# Fitting a nanobody to a phage protein

How can a nanobody hold a surface where aromatic rings lie among charged side chains? Rings offer area to bury, but charges give up water at a cost unless they find partners. Our target, a phage protein, poses this problem across a set of loops and nearby strands and helices.

Target sequence: MGVLFKKDTITIYNKYYSTKDDIDKYQRTVIKGVNWQGKKHATVSDKGLLLADSTLIFIDKLDNYISPKKFAKLSDPERPNYFTFTQGDKIVKGEVYFEITGVKPYRVADLEQNFDDVIDVKSVSIMDTHMEVEGV

Starting nanobody: EVQLVESGGGLVQAGGSLRLSCAASGFTVSGSIATWYRQAPGKEREWVAAIDPGNFLMYADSVKGRFTISRDNSKNTVYLQMNSLKPEDTAVYYCNVLKFPGSADYDEYWGQGTQVTVSS

The two are predicted to dock like this:
Amino acid sequence: MGVLFKKDTITIYNKYYSTKDDIDKYQRTVIKGVNWQGKKHATVSDKGLLLADSTLIFIDKLDNYISPKKFAKLSDPERPNYFTFTQGDKIVKGEVYFEITGVKPYRVADLEQNFDDVIDVKSVSIMDTHMEVEGV
Amino acid sequence: EVQLVESGGGLVQAGGSLRLSCAASGFTVSGSIATWYRQAPGKEREWVAAIDPGNFLMYADSVKGRFTISRDNSKNTVYLQMNSLKPEDTAVYYCNVLKFPGSADYDEYWGQGTQVTVSS
């Protein structure tokens, strides 16, 4: 039994270290058939009421998902076959073709400026039949 | 053999218009990111306009509302329509294309550039 109501699409950007070019890079993967649930919540703090958005994404277990540790060890030829969810990776709602190259206008900040539903991965829970990704 | 050839530059009066072309061969522009850059004498090269494979458009603040980037897949060509030209737009304009062959790594290609001169 997989994810119910899986009409959404997301685009995940996995940060990795390129040994070839000796820099951090991002790999873009489009994942169809997910459930995106955004919600607002309020948190009381010493400075008063804080309003924050959070997102929960429900995703079927996929053969091309691997753990963050395994993803970090992939060779350059292997890496395009897989994706992961690591704290600090970016997710955008929808099928997005924007690539992050690190050079203006293709920086992470440019992604965040030009797309409304960009979140950072906070955590991933692996369940028996699916994955649950939380981001903010 | 990947080639990018810019054309359409020239001398134009302030307030005038030019259309630059960037004709690609050896790959399709529909699967690539195209960016126009410009460089004035003594200045660093700066980005001007960009289009991604999904036709998402971006413009530098200095050209918004005056310049339009577009793509014609049937001619494998990217265009920069430049209207309301100002002397500050005088520069060599370069076409840049990034091709992603199935990984986050990309091949980067540049044209030779085309001169745009805007007289007052």

Numbering is sequential along each chain, with no antibody scheme. All structures and outcomes here are computed predictions about the interface, not measurements.

Initially, the binder's CDR1, CDR2 and framework meet target Y97, F98, E99, K104, P105, Y106, N114 and F115, while CDR3 extends to target Y16, K25, Q27 and P80. Each candidate is made from and compared with the reference, the best design so far.

## G102M and D105Y

In this model, G102M with D105Y appears to leave the binder worse at binding. In the starting CDR3, G102 grazes target P80, and D105 forms a salt bridge with target K25 while lying near the like charges of target D21 and D76. Tyrosine would remove attraction and repulsion together, but the candidate cannot be placed reliably, so the cause is unresolved.

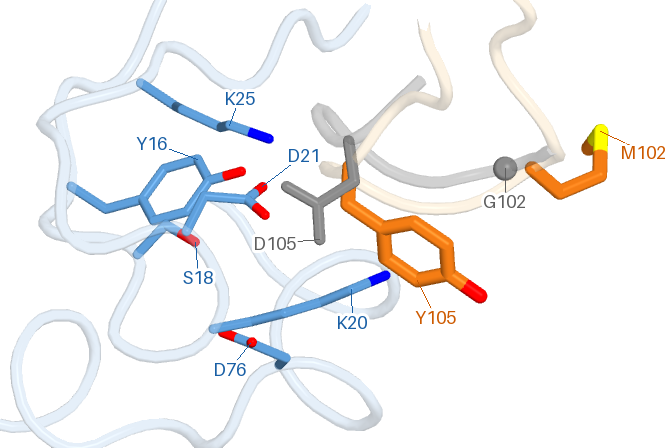
D105Y and G102M near target Y16, D21, K25 and D76, with old side chains gray, new ones orange and target residues blue. The close-ups each come from a single predicted structure, whose polar contacts are dashed; the text counts only contacts that most of the models share.

## A50Y

With A50Y, the binder is predicted to grip far better, and this candidate becomes the reference. Both side chains at this CDR2 position touch target Y106, but a ring plausibly covers more of it than a methyl group does. Binder L98 now meets that tyrosine too. The gain comes although binder T35 loses its hydrogen bond to it, and binder I33 and M58 leave target E99 and P105, respectively.

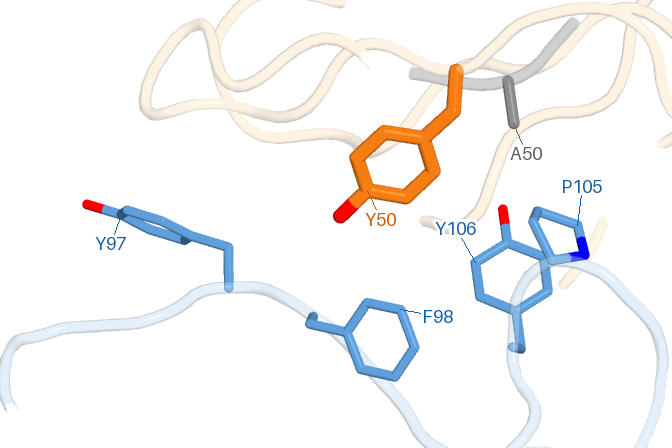
A50Y beside target Y97, F98, P105 and Y106.

## D52L and A104E

By the model's reckoning, the D52L and A104E candidate is a far weaker binder than the reference. There, D52 in CDR2 rests against target Y97, and A104 in CDR3 against target Q27 and P80. One substitution removes a charge and the other adds one. Without a dependable pose or separate substitutions, neither can be blamed.

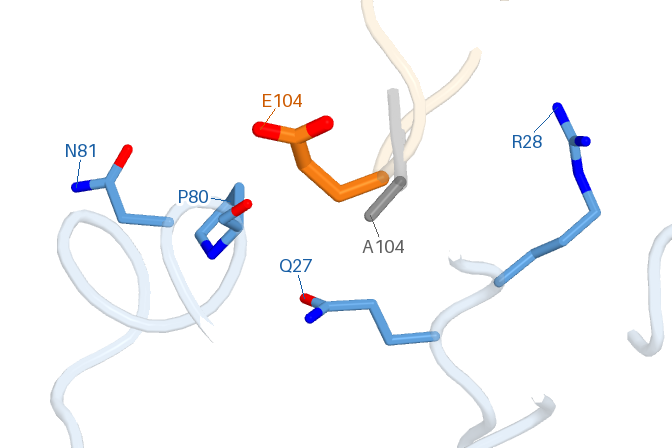
A104E laid onto the reference pose, near target Q27, R28, P80 and N81.

## Y50W and Y106W

Together, Y50W and Y106W are classed as strongly reducing predicted affinity. In the reference, binder Y50 contacts target Y106, while the binder's own Y106, in CDR3, contacts target T101. Tryptophan may be too bulky at either site, but no trustworthy pose emerges to show this.

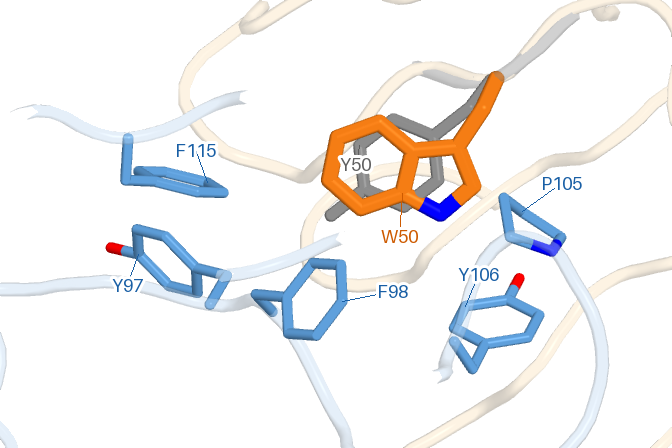
Y50W laid onto the reference pose, among target Y97, F98, P105, Y106 and F115.

## L98F and S103D

L98F with S103D appears to make modelled binding far worse. In CDR3, F98 keeps leucine's contact with target Y106, whereas D103 loses serine's faint touch on target R28 and P80. Binder A104 also leaves target Q27, and binder Y37 loses a hydrogen bond to the target K104 backbone. Either the bulk or the charge could unsettle the fit.

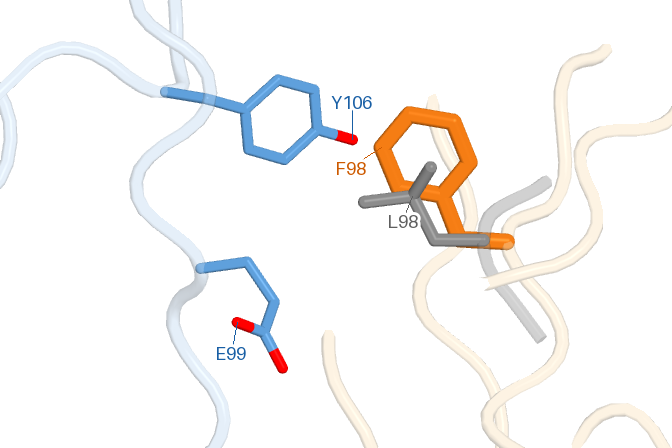
L98F beside target E99 and Y106.

## I33Q

With I33Q, the expected grip is worse. This CDR1 residue keeps target Y106 and adds E99. Binder T35 and N96 gain hydrogen bonds to target Y106, and binder M58 reaches target P105, but binder Y37 loses its bond to target K104. The cost of burying a polar amide may outweigh the added contacts.

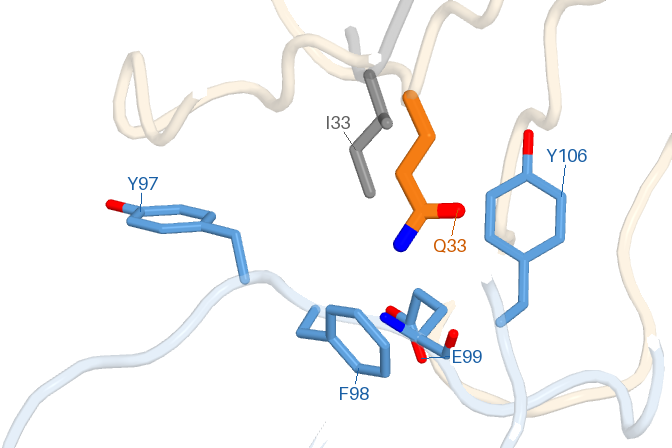
I33Q with target Y97, F98, E99 and Y106.

## A104N

The model makes the A104N candidate a weaker binder than the reference. Asparagine retains alanine's contacts with target Q27 and P80 and adds a hydrogen bond to Q27, so the contacts do not explain the loss. In general, an interface hydrogen bond must repay the bonds to water it replaces.

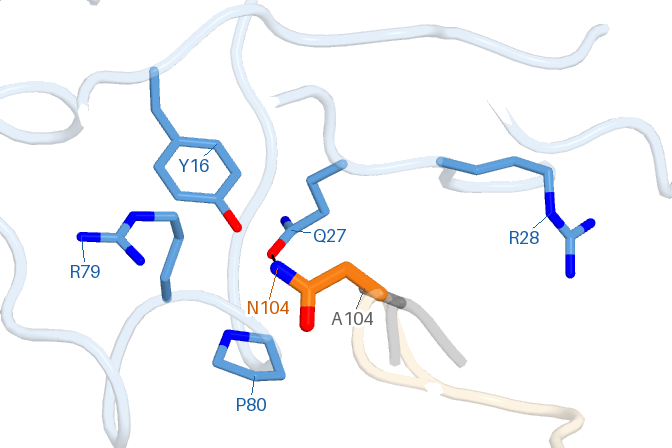
A104N near target Y16, Q27, R28 and P80.

## A104W

A104W is predicted to be affinity-reducing. Tryptophan lies against target D76 and P77, abandoning alanine's partners, Q27 and P80. A reasonable inference is that the large ring cannot fit where the methyl group sits.

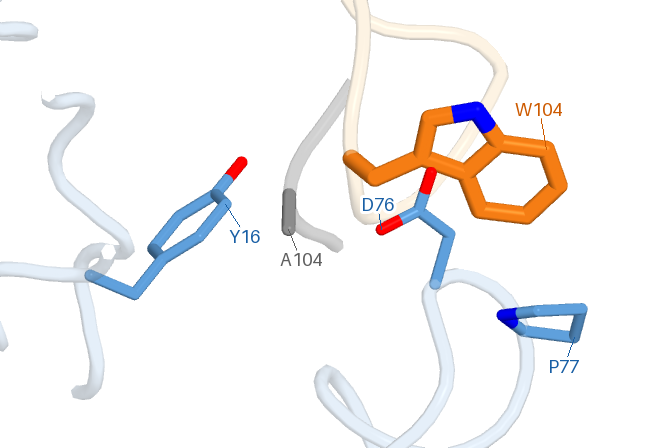
A104W near target Y16, D76 and P77, with the old binder laid onto the new pose.

## Y50S

In this model, Y50S appears to leave the binder far worse at binding. The ring that meets target Y106 is gone, and no reliable pose remains. Serine keeps a hydroxyl, which suggests that a hydroxyl alone cannot replace tyrosine's reach and surface.

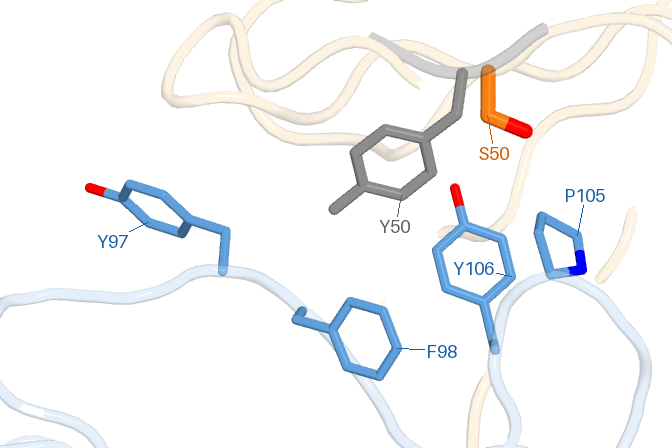
Y50S with target Y97, F98, P105 and Y106.

## Y50A and L57I

With Y50A and L57I, the computed grip is far worse. Alanine still touches target Y106, and CDR2 position 57 has no lasting target contact in either form. Binder I33 regains target E99, and binder M58 gains target P105 and Y106. Losing the ring is the likely cause, since the earlier A50Y comparison isolates that difference.

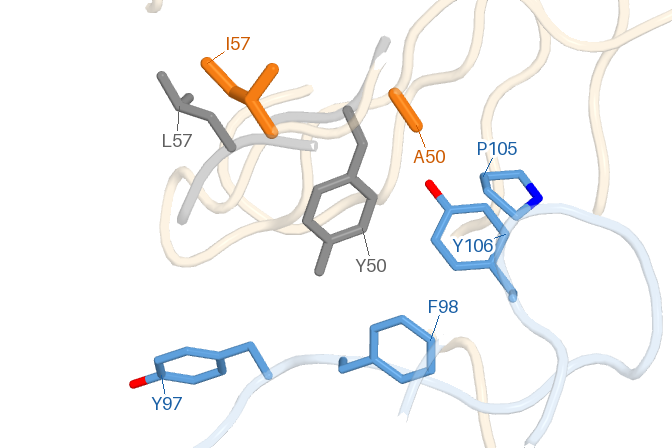
Y50A and L57I with target Y97, F98, P105 and Y106.

## F100H

By the model's reckoning, F100H gives a weaker binder. In CDR3, F100 lies against target E99, while histidine finds no stable partner. Binder P101 now touches E99 and the G102 backbone hydrogen-bonds to it, apparently without making up for the larger, less polar ring.

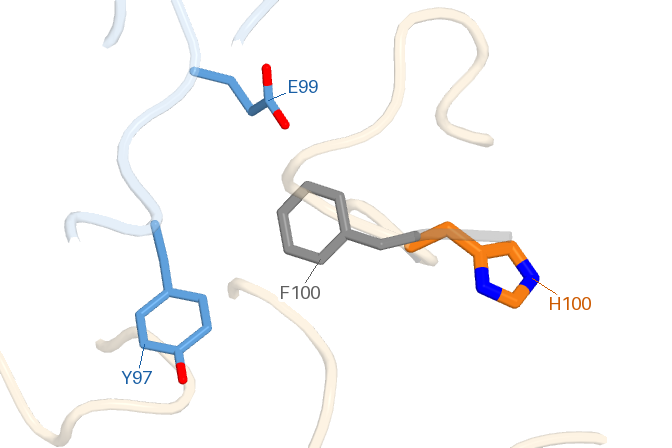
F100H near target Y97 and E99.

## M58I

M58I counts as affinity-reducing in the prediction. Both side chains at this CDR2 position meet target F98 and N114, and binder I33 and T35 recover their starting contacts with target E99 and Y106. These contacts leave the decline unexplained; perhaps flexible methionine fits better than branched isoleucine.

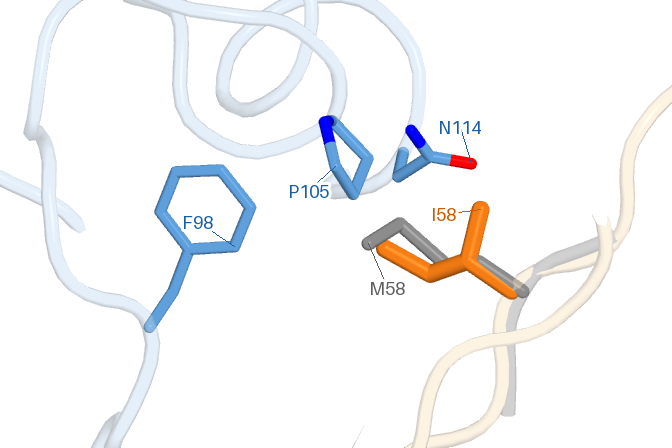
M58I beside target F98, P105 and N114.

## D52F and L98W

D52F with L98W appears to leave modelled binding far worse. In the reference, binder D52 meets target Y97 and binder L98 meets target Y106. The candidate has no credible pose. Crowding is possible at either position, even though each new ring has an aromatic neighbour.

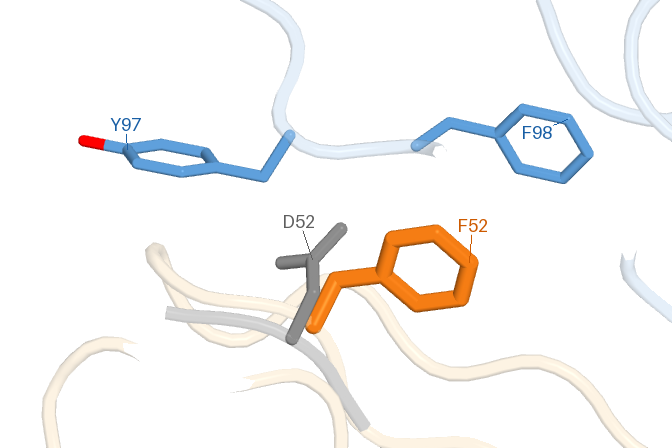
D52F laid onto the reference pose, beside target Y97 and F98.

## G102R and A104P

With G102R and A104P, the binder is predicted to grip better, and both join A50Y in the new reference. R102 reaches target P80, where glycine had no consistent contact. P104 keeps target Q27 and trades P80 for Y16, K25 and Y26. Between them, binder S103 now lies against target R28 and hydrogen-bonds to its backbone, while binder I33 regains target E99.

Proline may hold CDR3 in a shape that suits the target's strands while arginine covers P80. Neither substitution is tested alone, so the credit belongs to the pair.

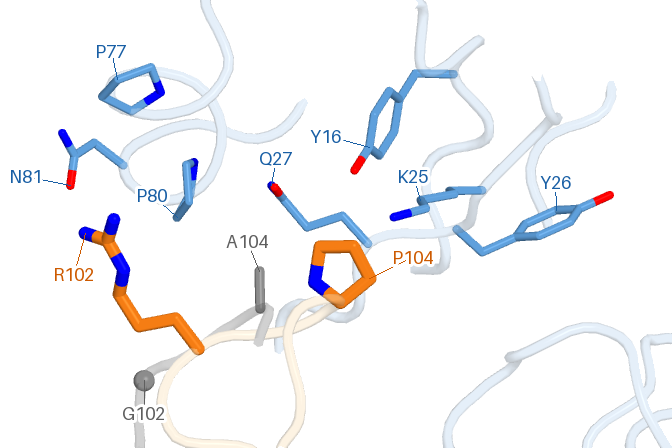
A104P and G102R near target Y16, K25, Y26, Q27 and P80, with the old binder laid onto the new pose.

## P53L

The model rates the P53L candidate about as good a binder as the reference, which stays unchanged. Leucine touches target Y97 as proline does, and binder T35 gains contact with target P105. This CDR2 position seems to accept either nonpolar side chain.

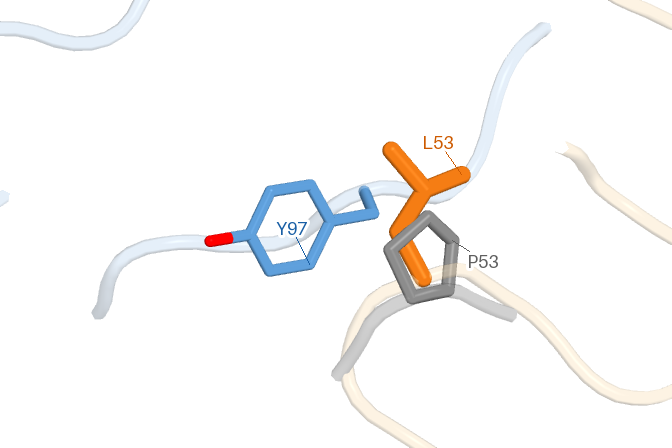
P53L beside target Y97.

## F100Q

F100Q is classed as sharply reducing predicted affinity. Glutamine loses phenylalanine's contact with target E99, and the pose shifts. Binder R102 leaves target P80, and binder S103 loses both its packing and its hydrogen bond with target R28. Taken with F100H, this suggests that the nonpolar ring helps position CDR3.

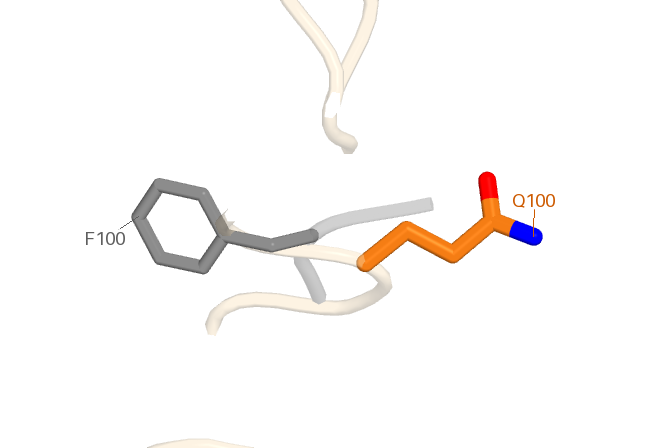
F100Q with the old binder laid onto the new pose and no target residue close enough to draw.

## The resulting design

The best design carries A50Y, G102R and A104P. It is predicted to bind far better than the start, with a confidently modelled interface.

Final sequence: EVQLVESGGGLVQAGGSLRLSCAASGFTVSGSIATWYRQAPGKEREWVAYIDPGNFLMYADSVKGRFTISRDNSKNTVYLQMNSLKPEDTAVYYCNVLKFPRSPDYDEYWGQGTQVTVSS

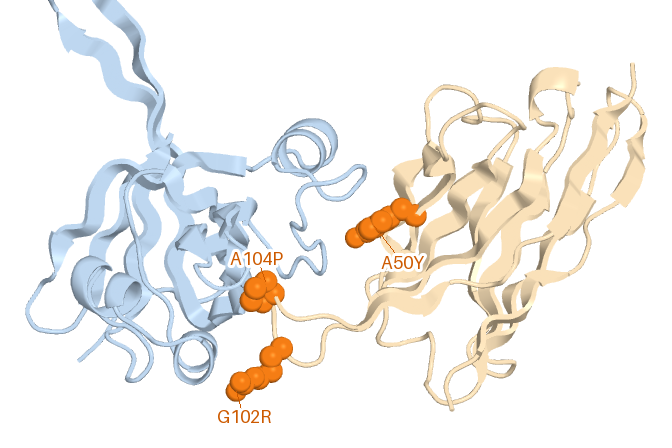
The whole complex, with the target pale blue, the binder pale orange, and the A50Y, G102R and A104P side chains as orange spheres.

## What this target wants

The predictions favor a largely nonpolar surround for target Y106, built from binder Y50, I33 and L98, with tyrosine at 50 giving the clearest gain. Binder M58 is preferred to isoleucine against target F98 and N114, while position 53 accepts proline or leucine. Binder W47 and F56 also line the interface, but are untested.

In CDR3, they favor F100 against target E99, and R102 paired with P104 along target P80 and the strands. Between these, binder S103 hydrogen-bonds to target E99 and the R28 backbone.

On the binder, the predictions argue against small residues at 50, glutamine at 33, polar replacements at 100, and asparagine or tryptophan at 104. Larger or more hydrophobic residues at 52, 98, 105 and 106 also fare poorly, though only tested in pairs. Above all, avoid choosing a side chain merely because it adds contacts.